Biochemist: The target is an HTH hxlR-type domain-containing protein from Lactobacillaceae, and the binder is a 92-residue minibinder.

Target: MKNIIYNLGIDLTLDIIEGKWKTSLICWIGQKDRRNGELLNLMPGVSQKVLTQQLRELESDGIIQRTSYGTVPPKVVYSLTDDGMELRQMLVDLSIWGEKKASHLNDNGDHIHITHDSSEIIPEENPTLKLLEQ

Starting design: SKKEKYKKGKKYFLKQARLILYMLEQGNFNLSSIKFIIERMIKAVKNEYPENKDFVIKILEYILENIDKVDSDHAEELKNIVIEGIKELKSL

The two are predicted to dock like this:
């Protein structure tokens, strides 16, 4: 049991998502269930040690769940909890807001580059759009 | 080549369309975010992928059909945004 006082609920939210990689982890895992190696490849610059620690913290906070399959070698897959899915929906909106802000700042002389826009972090399933691809 | 650039543009625009449709499925979508994405698509036609113009019009017409399925206070305003986008593309 924890006794913690926050000024606003957003301060609890910030504690949960703080760290260089946690929001990216939530977004990529929400796009589809992910193994550790996939996450390393999606986020250049993160070390294995830091990735493992941030995944552990997200699991402890109830945002992701870790499933270990009994294969040899063991297959470990990360997925979002119900809380994680709810939080991720709000993070997608924030991500688009950041893209819009970057566009405005670049129009006024900044040089902000965003490697992956929000279209890359949503699930891919829409059969009708596949027909348009043909 | 033009063929390879057209395929790259097609992939890009389908990703943007998928993002818009994902947001519409959430029920409580952010209108300014969808407007920004559509404006970004139009800028990409103008500046990078002019050969994809008719494909993007087709995408926006599909999105317009899906707005009627959304029960939202913003549905009429969103329709107007998409219609203006189609009109701007047709004028290019």
């Amino acid at each position: 049991m924890k006794n913690i006082i926050y000024n606003l609920g957003i301060d609890l939210t910030l504690d949960i998502i703080e760290g260089k990689w946690k929001t990216s982890l939530i977004c990529w895992i929400g796009q589809k269930d992910r193994r550790n190696g996939e996450l390393l490849n999606l986020m250049p610059g993160v070390s294995q040690k830091v990735l493992t620690q941030q995944l552990r913290e997200l699991e402890s906070d109830g945002i992701i769940q870790r499933t270990s399959y009994g294969t040899v070698p063991p297959k470990v897959v990360y997925s979002l909890t119900d809380d994680g899915m709810e939080l991720r929906q709000m993070l997608v909106d924030l991500s688009i807001w950041g893209e819009k802000k970057a566009s405005h700042l670049n129009d006024n002389g900044d040089h902000i580059h965003i490697t992956h826009d929000s279209s890359e972090i949503i699930p891919e399933e829409n059969p009708t759009l596949k027909l348009l691809e043909q | 080549s033009k063929k390879e650039k057209y395929k790259k543009g097609k992939k890009y625009f389908l990703k943007q369309a998928r993002l818009i449709l994902y947001m519409l499925e959430q029920g409580n979508f952010n209108l300014s975010s969808i407007k920004f994405i559509i404006e970004r698509m139009i800028k990409a036609v103008k500046n990078e992928y002019p050969e994809n113009k008719d494909f993007v019009i087709k995408i926006l017409e599909y999105i317009l059909e899906n707005i009627d399925k959304v029960d939202s206070d913003h549905a009429e305003e969103l329709k107007n945004i998409v219609i203006e986008g189609i009109k701007e593309l047709k004028s290019l």

How does the starting design sit?

Structural biologist: Binder helix 1 runs along the target, with Y22 against target I122 and P123, and L14, A17, R18 and L21 around target L129. Helix 2 covers target I96 and K100, and its R40 forms salt bridges with target E99 and D117. Helix 3 meets target T128, L129 and L132. These structures, like every change in binding we discuss, come from computation rather than measurement.

Biochemist: How does Y22N+F55L in the binder change affinity for the target?

Structural biologist: Probably lowers it. Binder N22 still touches target I122 but loses P123 and the hydrogen bond to R88, while L55 in helix 3 hardly reaches target L132. Both smaller side chains seem to cover less surface.

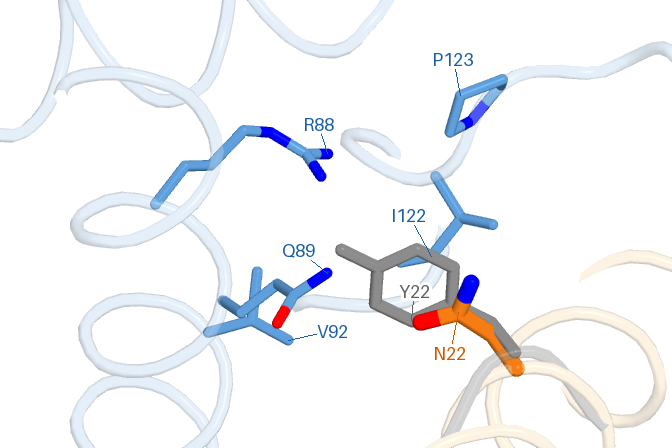
Y22N near target R88, I122 and P123, with the old side chain gray, the new one orange and target residues blue. These views use one predicted model apiece and draw its polar contacts as dashes; a bond that most other predictions lack is treated as absent in the text.

Biochemist: Does L14Q+S32E push affinity up or down?

Structural biologist: Neither, by prediction. Binder Q14 trades packing against target L129 and E133 for contact with L132, including a backbone hydrogen bond. In helix 2, E32 loses serine's hydrogen bond to target K100. The starting design remains the current lead.

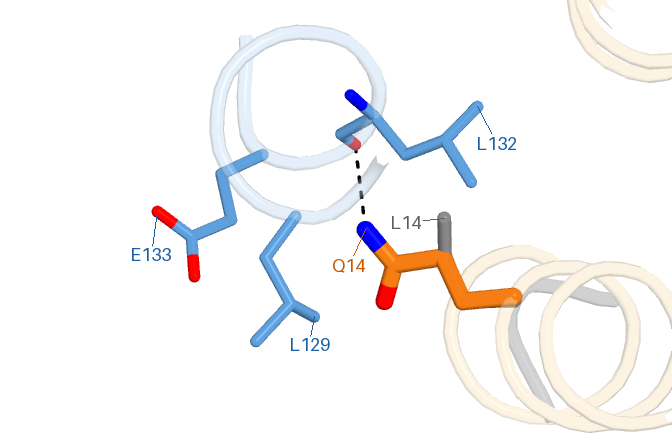
L14Q beside target L129, L132 and E133.

Biochemist: What's the likely effect of L14F+Y62D?

Structural biologist: Likely no real change. Binder F14 shifts to target L132, and D62 in helix 3 gives up target T128 and L129. That packing may be dispensable, or offset elsewhere.

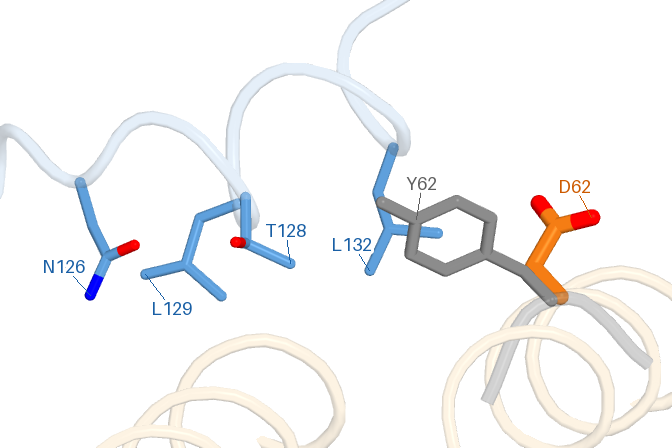
Y62D with target T128, L129 and L132.

Biochemist: Does F36Y+Y62N hold the target more firmly than the current lead does?

Structural biologist: No, just as firmly in the model. In binder helix 2, Y36 keeps target E99 and K100 but loses S103. Binder N62 exchanges target T128 and L129 for L132.

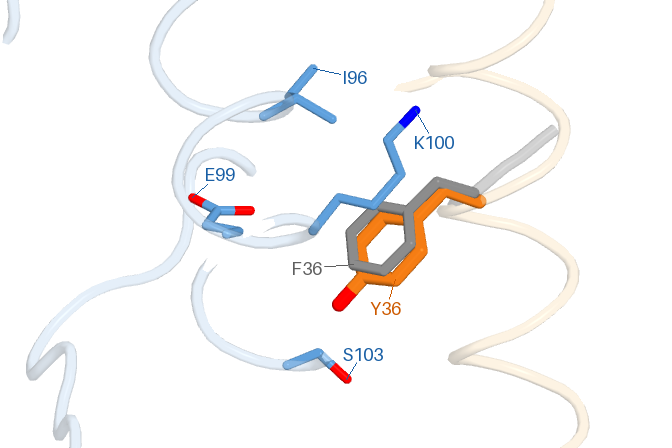
F36Y beside target E99, K100 and S103.

Biochemist: How does L14F+R40D change affinity?

Structural biologist: Probably lowers it. Binder F14 again moves to target L132, and D40 loses the salt bridges to target E99 and D117. Since L14F appears in an earlier neutral pair, I suspect the aspartate, which puts negative charge near two acidic residues.

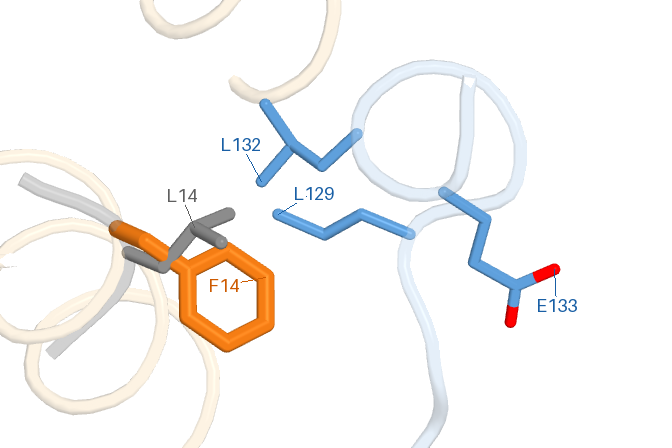
L14F with target L129, L132 and E133.

Biochemist: Would K10F+R40A move affinity up or down?

Structural biologist: Down, the prediction says. Neither new side chain keeps a steady contact. Binder K10's hydrogen bond to the backbone of target E133 disappears, as do R40's salt bridges, this time without any added negative charge.

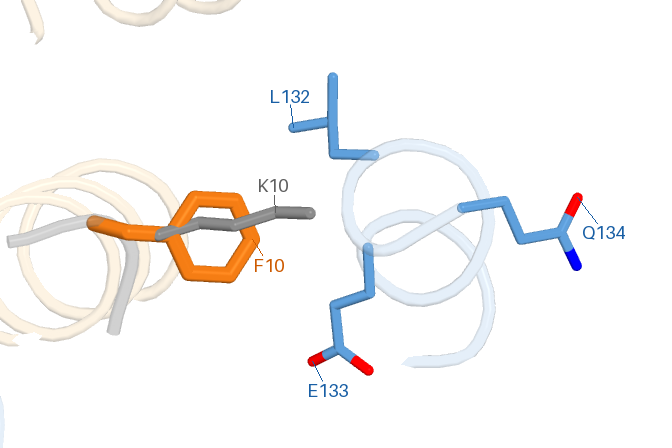
K10F near target L132, E133 and Q134.

Biochemist: What's the likely effect of Y22W+F36Y?

Structural biologist: Likely a gain in binding, and this design becomes the current lead. Binder W22 gives up the hydrogen bond to target R88 but adds Q89 and V92 to its packing against I122 and P123. Binder Y36 stays on target E99 and K100. Tryptophan's broader ring plausibly suits that largely nonpolar patch, though neither mutation is tested alone.

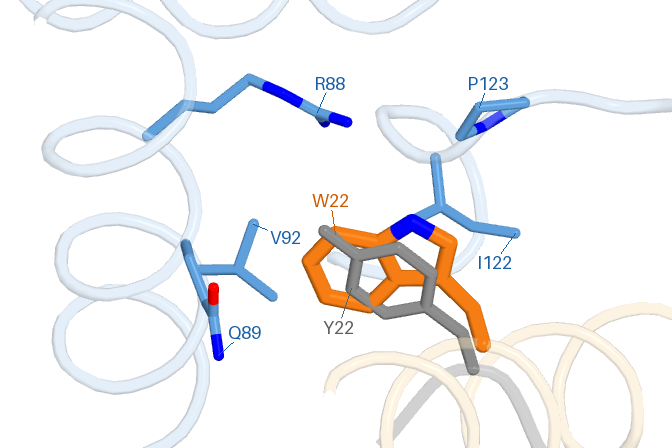
Y22W among target R88, Q89, V92, I122 and P123.

Biochemist: Is the target bound more firmly with Q26T+N30K added?

Structural biologist: No, less firmly, as modelled. Binder T26 in helix 1 keeps target Q89 and adds a hydrogen bond to it, but K30 in the adjoining loop only grazes target D93, which asparagine rests against. An opposite charge nearby doesn't guarantee a salt bridge.

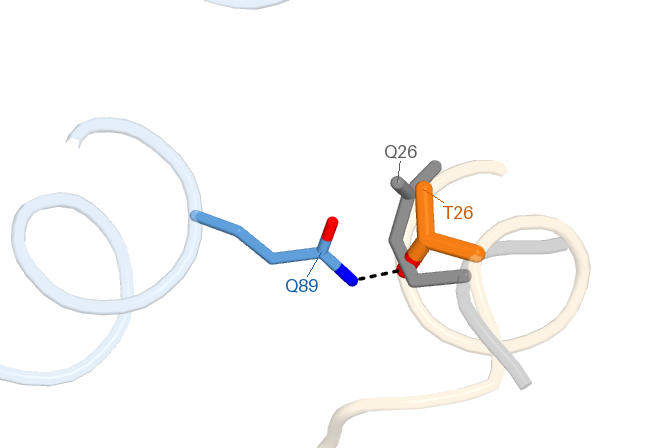
Q26T beside target Q89.

Biochemist: What does Y12R+F55M do to affinity?

Structural biologist: Probably lowers it a lot. Binder R12 in helix 1 loses a marginal contact with target D117, and M55 lets go of target L132. Binder Q16's hydrogen bond to D117 also goes, so the damage could arise in either region.

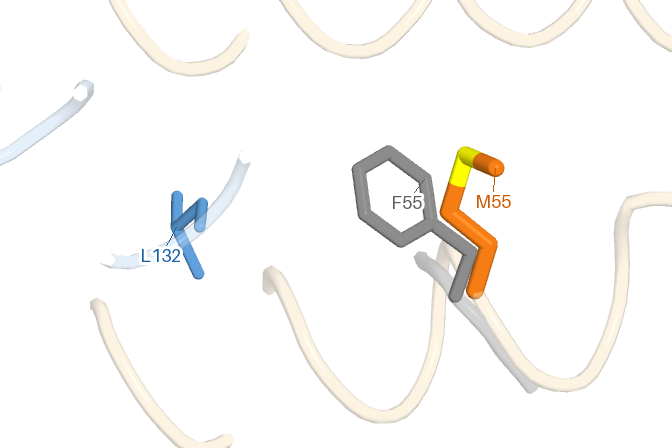
F55M beside target L132.

Biochemist: In your view, does K15H+Y62S push affinity up or down?

Structural biologist: Down, by prediction. Binder position 15 only brushes target S119 either way. Binder S62 keeps target L132 but loses T128 and L129. Other replacements of Y62 appear in neutral designs, so these contacts don't fully explain the drop.

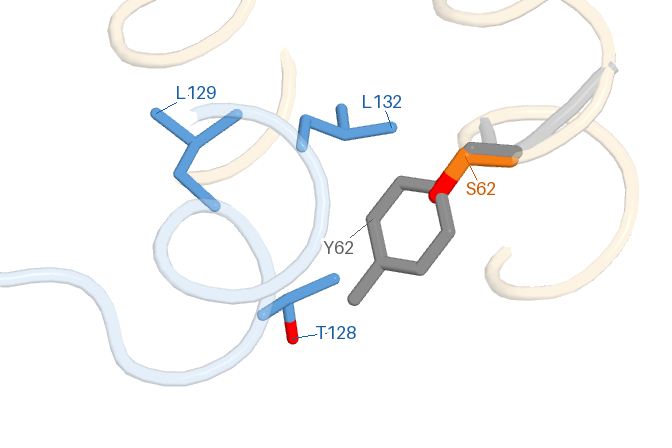
Y62S with target T128, L129 and L132.

Biochemist: What should we expect from Y36E+R40Y?

Structural biologist: Likely a large loss in binding. Binder E36 gains a salt bridge with target K100, and Y40 hydrogen-bonds to the target backbone at I96 and K100. These apparently can't replace the ring at 36 and arginine's pairing with target E99 and D117.

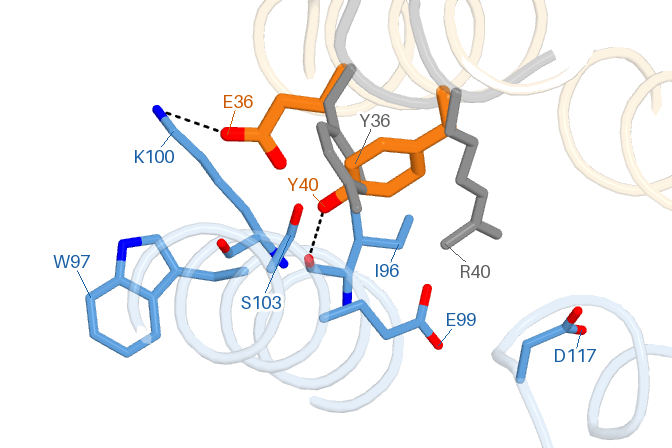
Y36E+R40Y near target I96, E99, K100 and D117.

Biochemist: Does S33K+I37F grip the target more firmly than the current lead?

Structural biologist: No, it's predicted to grip far less firmly. In the current lead, binder S33 hydrogen-bonds to target D93 and rests on I96, which binder I37 just brushes. The mutant can't be placed reliably on the target, so crowding is only a guess.

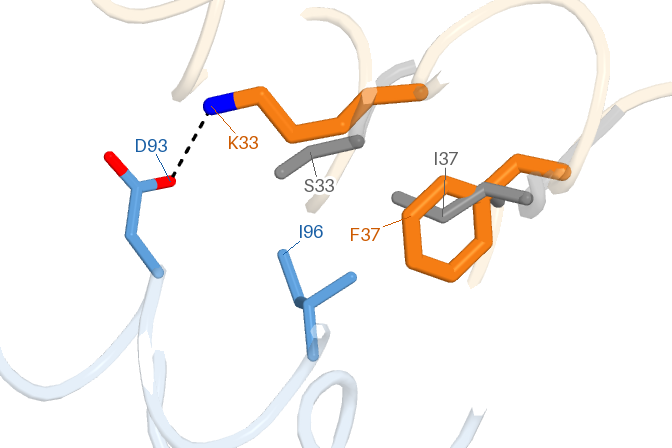
S33K+I37F with target D93 and I96.

Biochemist: How does Q16H+S33I change affinity?

Structural biologist: Probably lowers it sharply. Binder H16 loses the hydrogen bond to target D117. Binder I33 lies against target I96 and W97 but has no hydroxyl to offer D93. Binder R40's bridge to D117 goes too, suggesting that added nonpolar contact doesn't repay these polar losses.

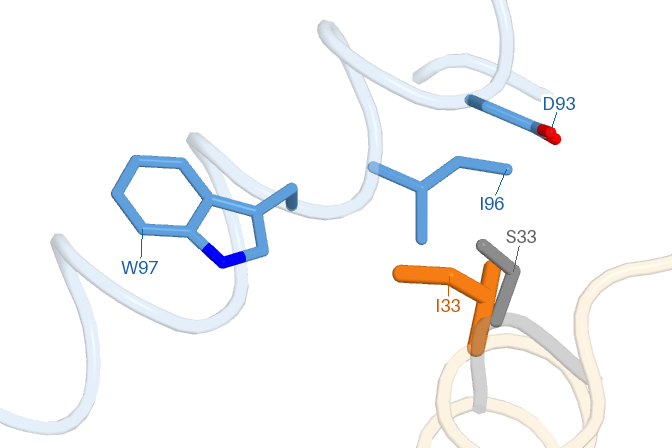
S33I beside target D93, I96 and W97.

Biochemist: Which way does A17Y+W22L push affinity?

Structural biologist: Far down, in the model. Binder Y17 adds target L132 to its contact with L129, but L22 keeps only target I122, losing Q89, V92 and P123. Binder K10 and Q16 also lose their hydrogen bonds. The missing ring, the added bulk at 17, or both could be responsible.

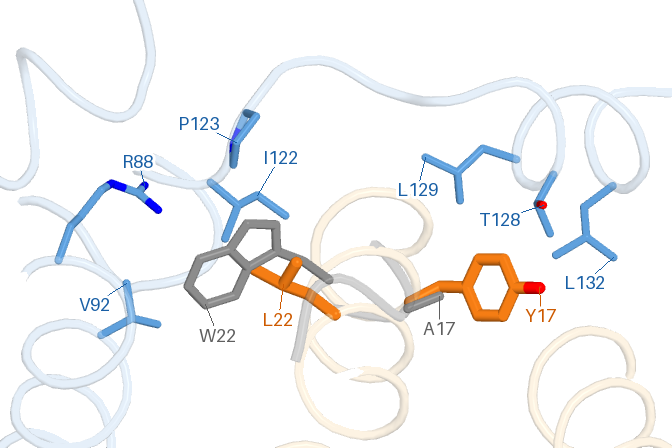
A17Y+W22L among target V92, I122, P123, L129 and L132.

Biochemist: What's the likely effect of W22Y+N30R?

Structural biologist: Likely a loss in binding. Binder Y22 regains the hydrogen bond to target R88 but loses Q89, while R30 forms a salt bridge with target D93. A drop despite those new bonds fits a preference for tryptophan at 22, though a long basic residue at 30 may also hurt.

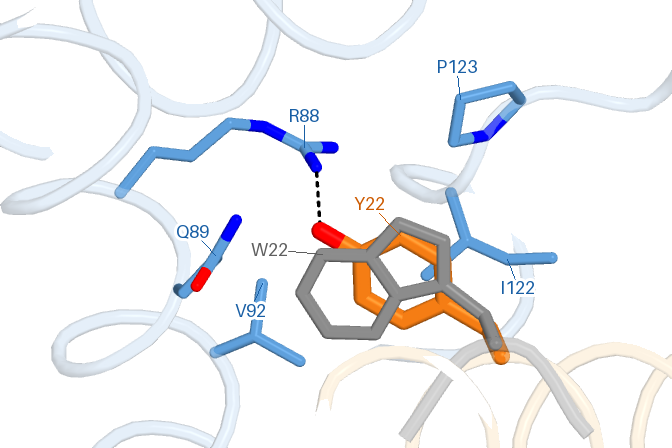
W22Y among target R88, Q89, V92, I122 and P123.

Biochemist: Does K15S+R18W leave the target more firmly bound?

Structural biologist: Yes, more firmly by prediction, and both mutations join the current lead. Binder S15, like the lysine, hardly reaches target S119. Binder W18 keeps target I122, E124 and L129, adds E125 and N126, and hydrogen-bonds to the backbone of P123 instead of E124. A broad ring along this target loop is a plausible reason for the gain, which comes even though binder R40 loses its bridge to target D117.

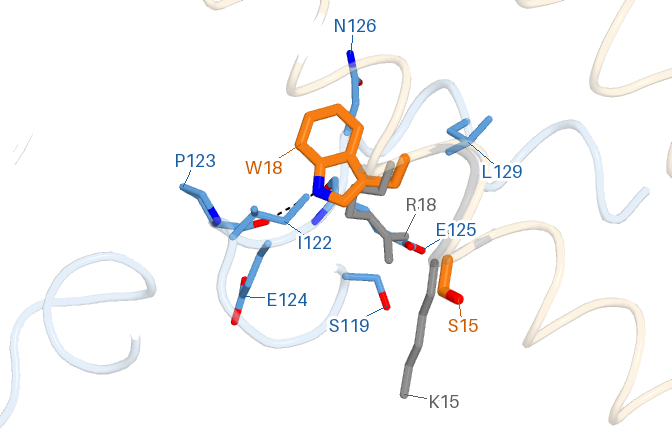
K15S+R18W with target S119, I122 through N126, and L129.

Biochemist: How does N30H+S33Y change affinity?

Structural biologist: Probably leaves it unchanged, so the current lead stays. Binder H30 nearly loses target D93. Binder Y33 trades serine's hydrogen bond for packing across target D93, I96 and W97, so a large side chain can evidently fit there.

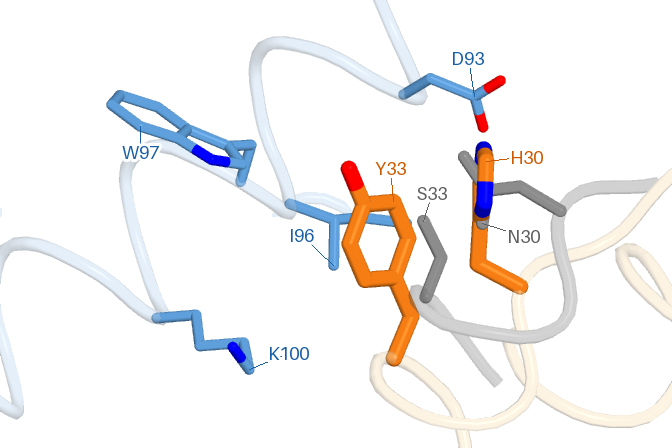
N30H+S33Y near target D93, I96, W97 and K100.

Biochemist: Does S15E+W18S send affinity up or down?

Structural biologist: Down, as computed. Binder E15 remains at the fringe of target S119, while S18 loses the ring's contacts along the loop and only skims target I122 and L129. That supports a role for W18, although position 15 changes alongside it again.

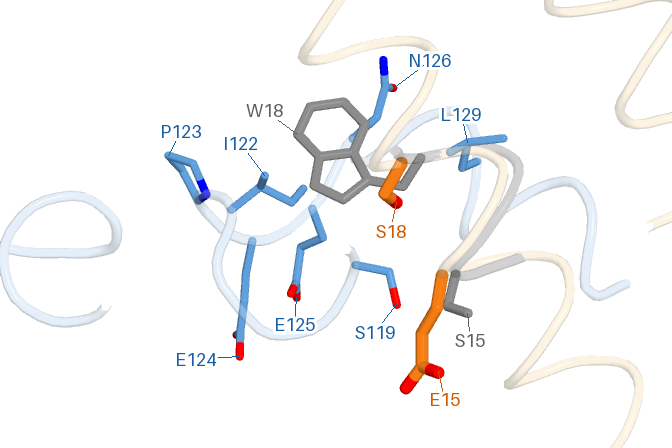
S15E+W18S with target S119, I122 through N126, and L129.

Biochemist: Which design comes out best overall?

Structural biologist: The one carrying K15S+R18W+Y22W+Y36's parent change, F36Y. It is predicted to bind better than the start, and its interface is modelled with confidence.

Final design: SKKEKYKKGKKYFLSQAWLILWMLEQGNFNLSSIKYIIERMIKAVKNEYPENKDFVIKILEYILENIDKVDSDHAEELKNIVIEGIKELKSL

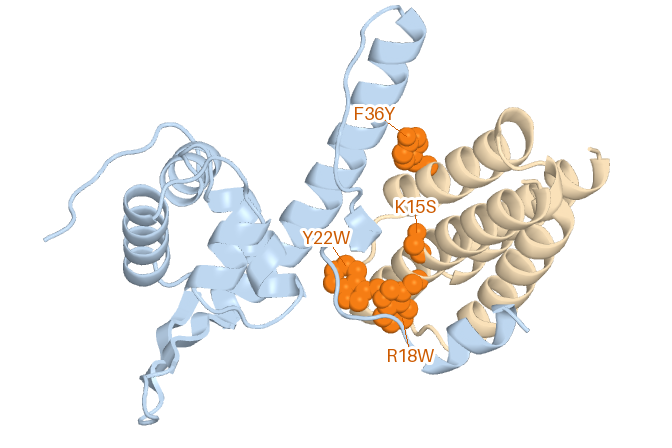
The final complex, with the target pale blue, the binder pale orange, and binder S15, W18, W22 and Y36 as orange spheres.

Biochemist: What does this target want from a binder?

Structural biologist: The predictions favor broad aromatic rings on binder helix 1: W18 along the target loop from I122 to N126, and W22 over target V92, I122 and P123. They also favor polar partners for the target's acidic residues, with binder R40 at E99 and Q16 at D117. Binder position 36 does well with an aromatic ring against target E99 and K100, as does F55 against target L132. Binder positions 14, 33 and 62 accept some substitutions, depending on what accompanies them.

Because the mutations come in pairs, each preference is an inference. With that limit, the predictions argue against small side chains at binder 18 or 22, lysine or arginine at 30, replacing F55, and removing the positive charge at 40.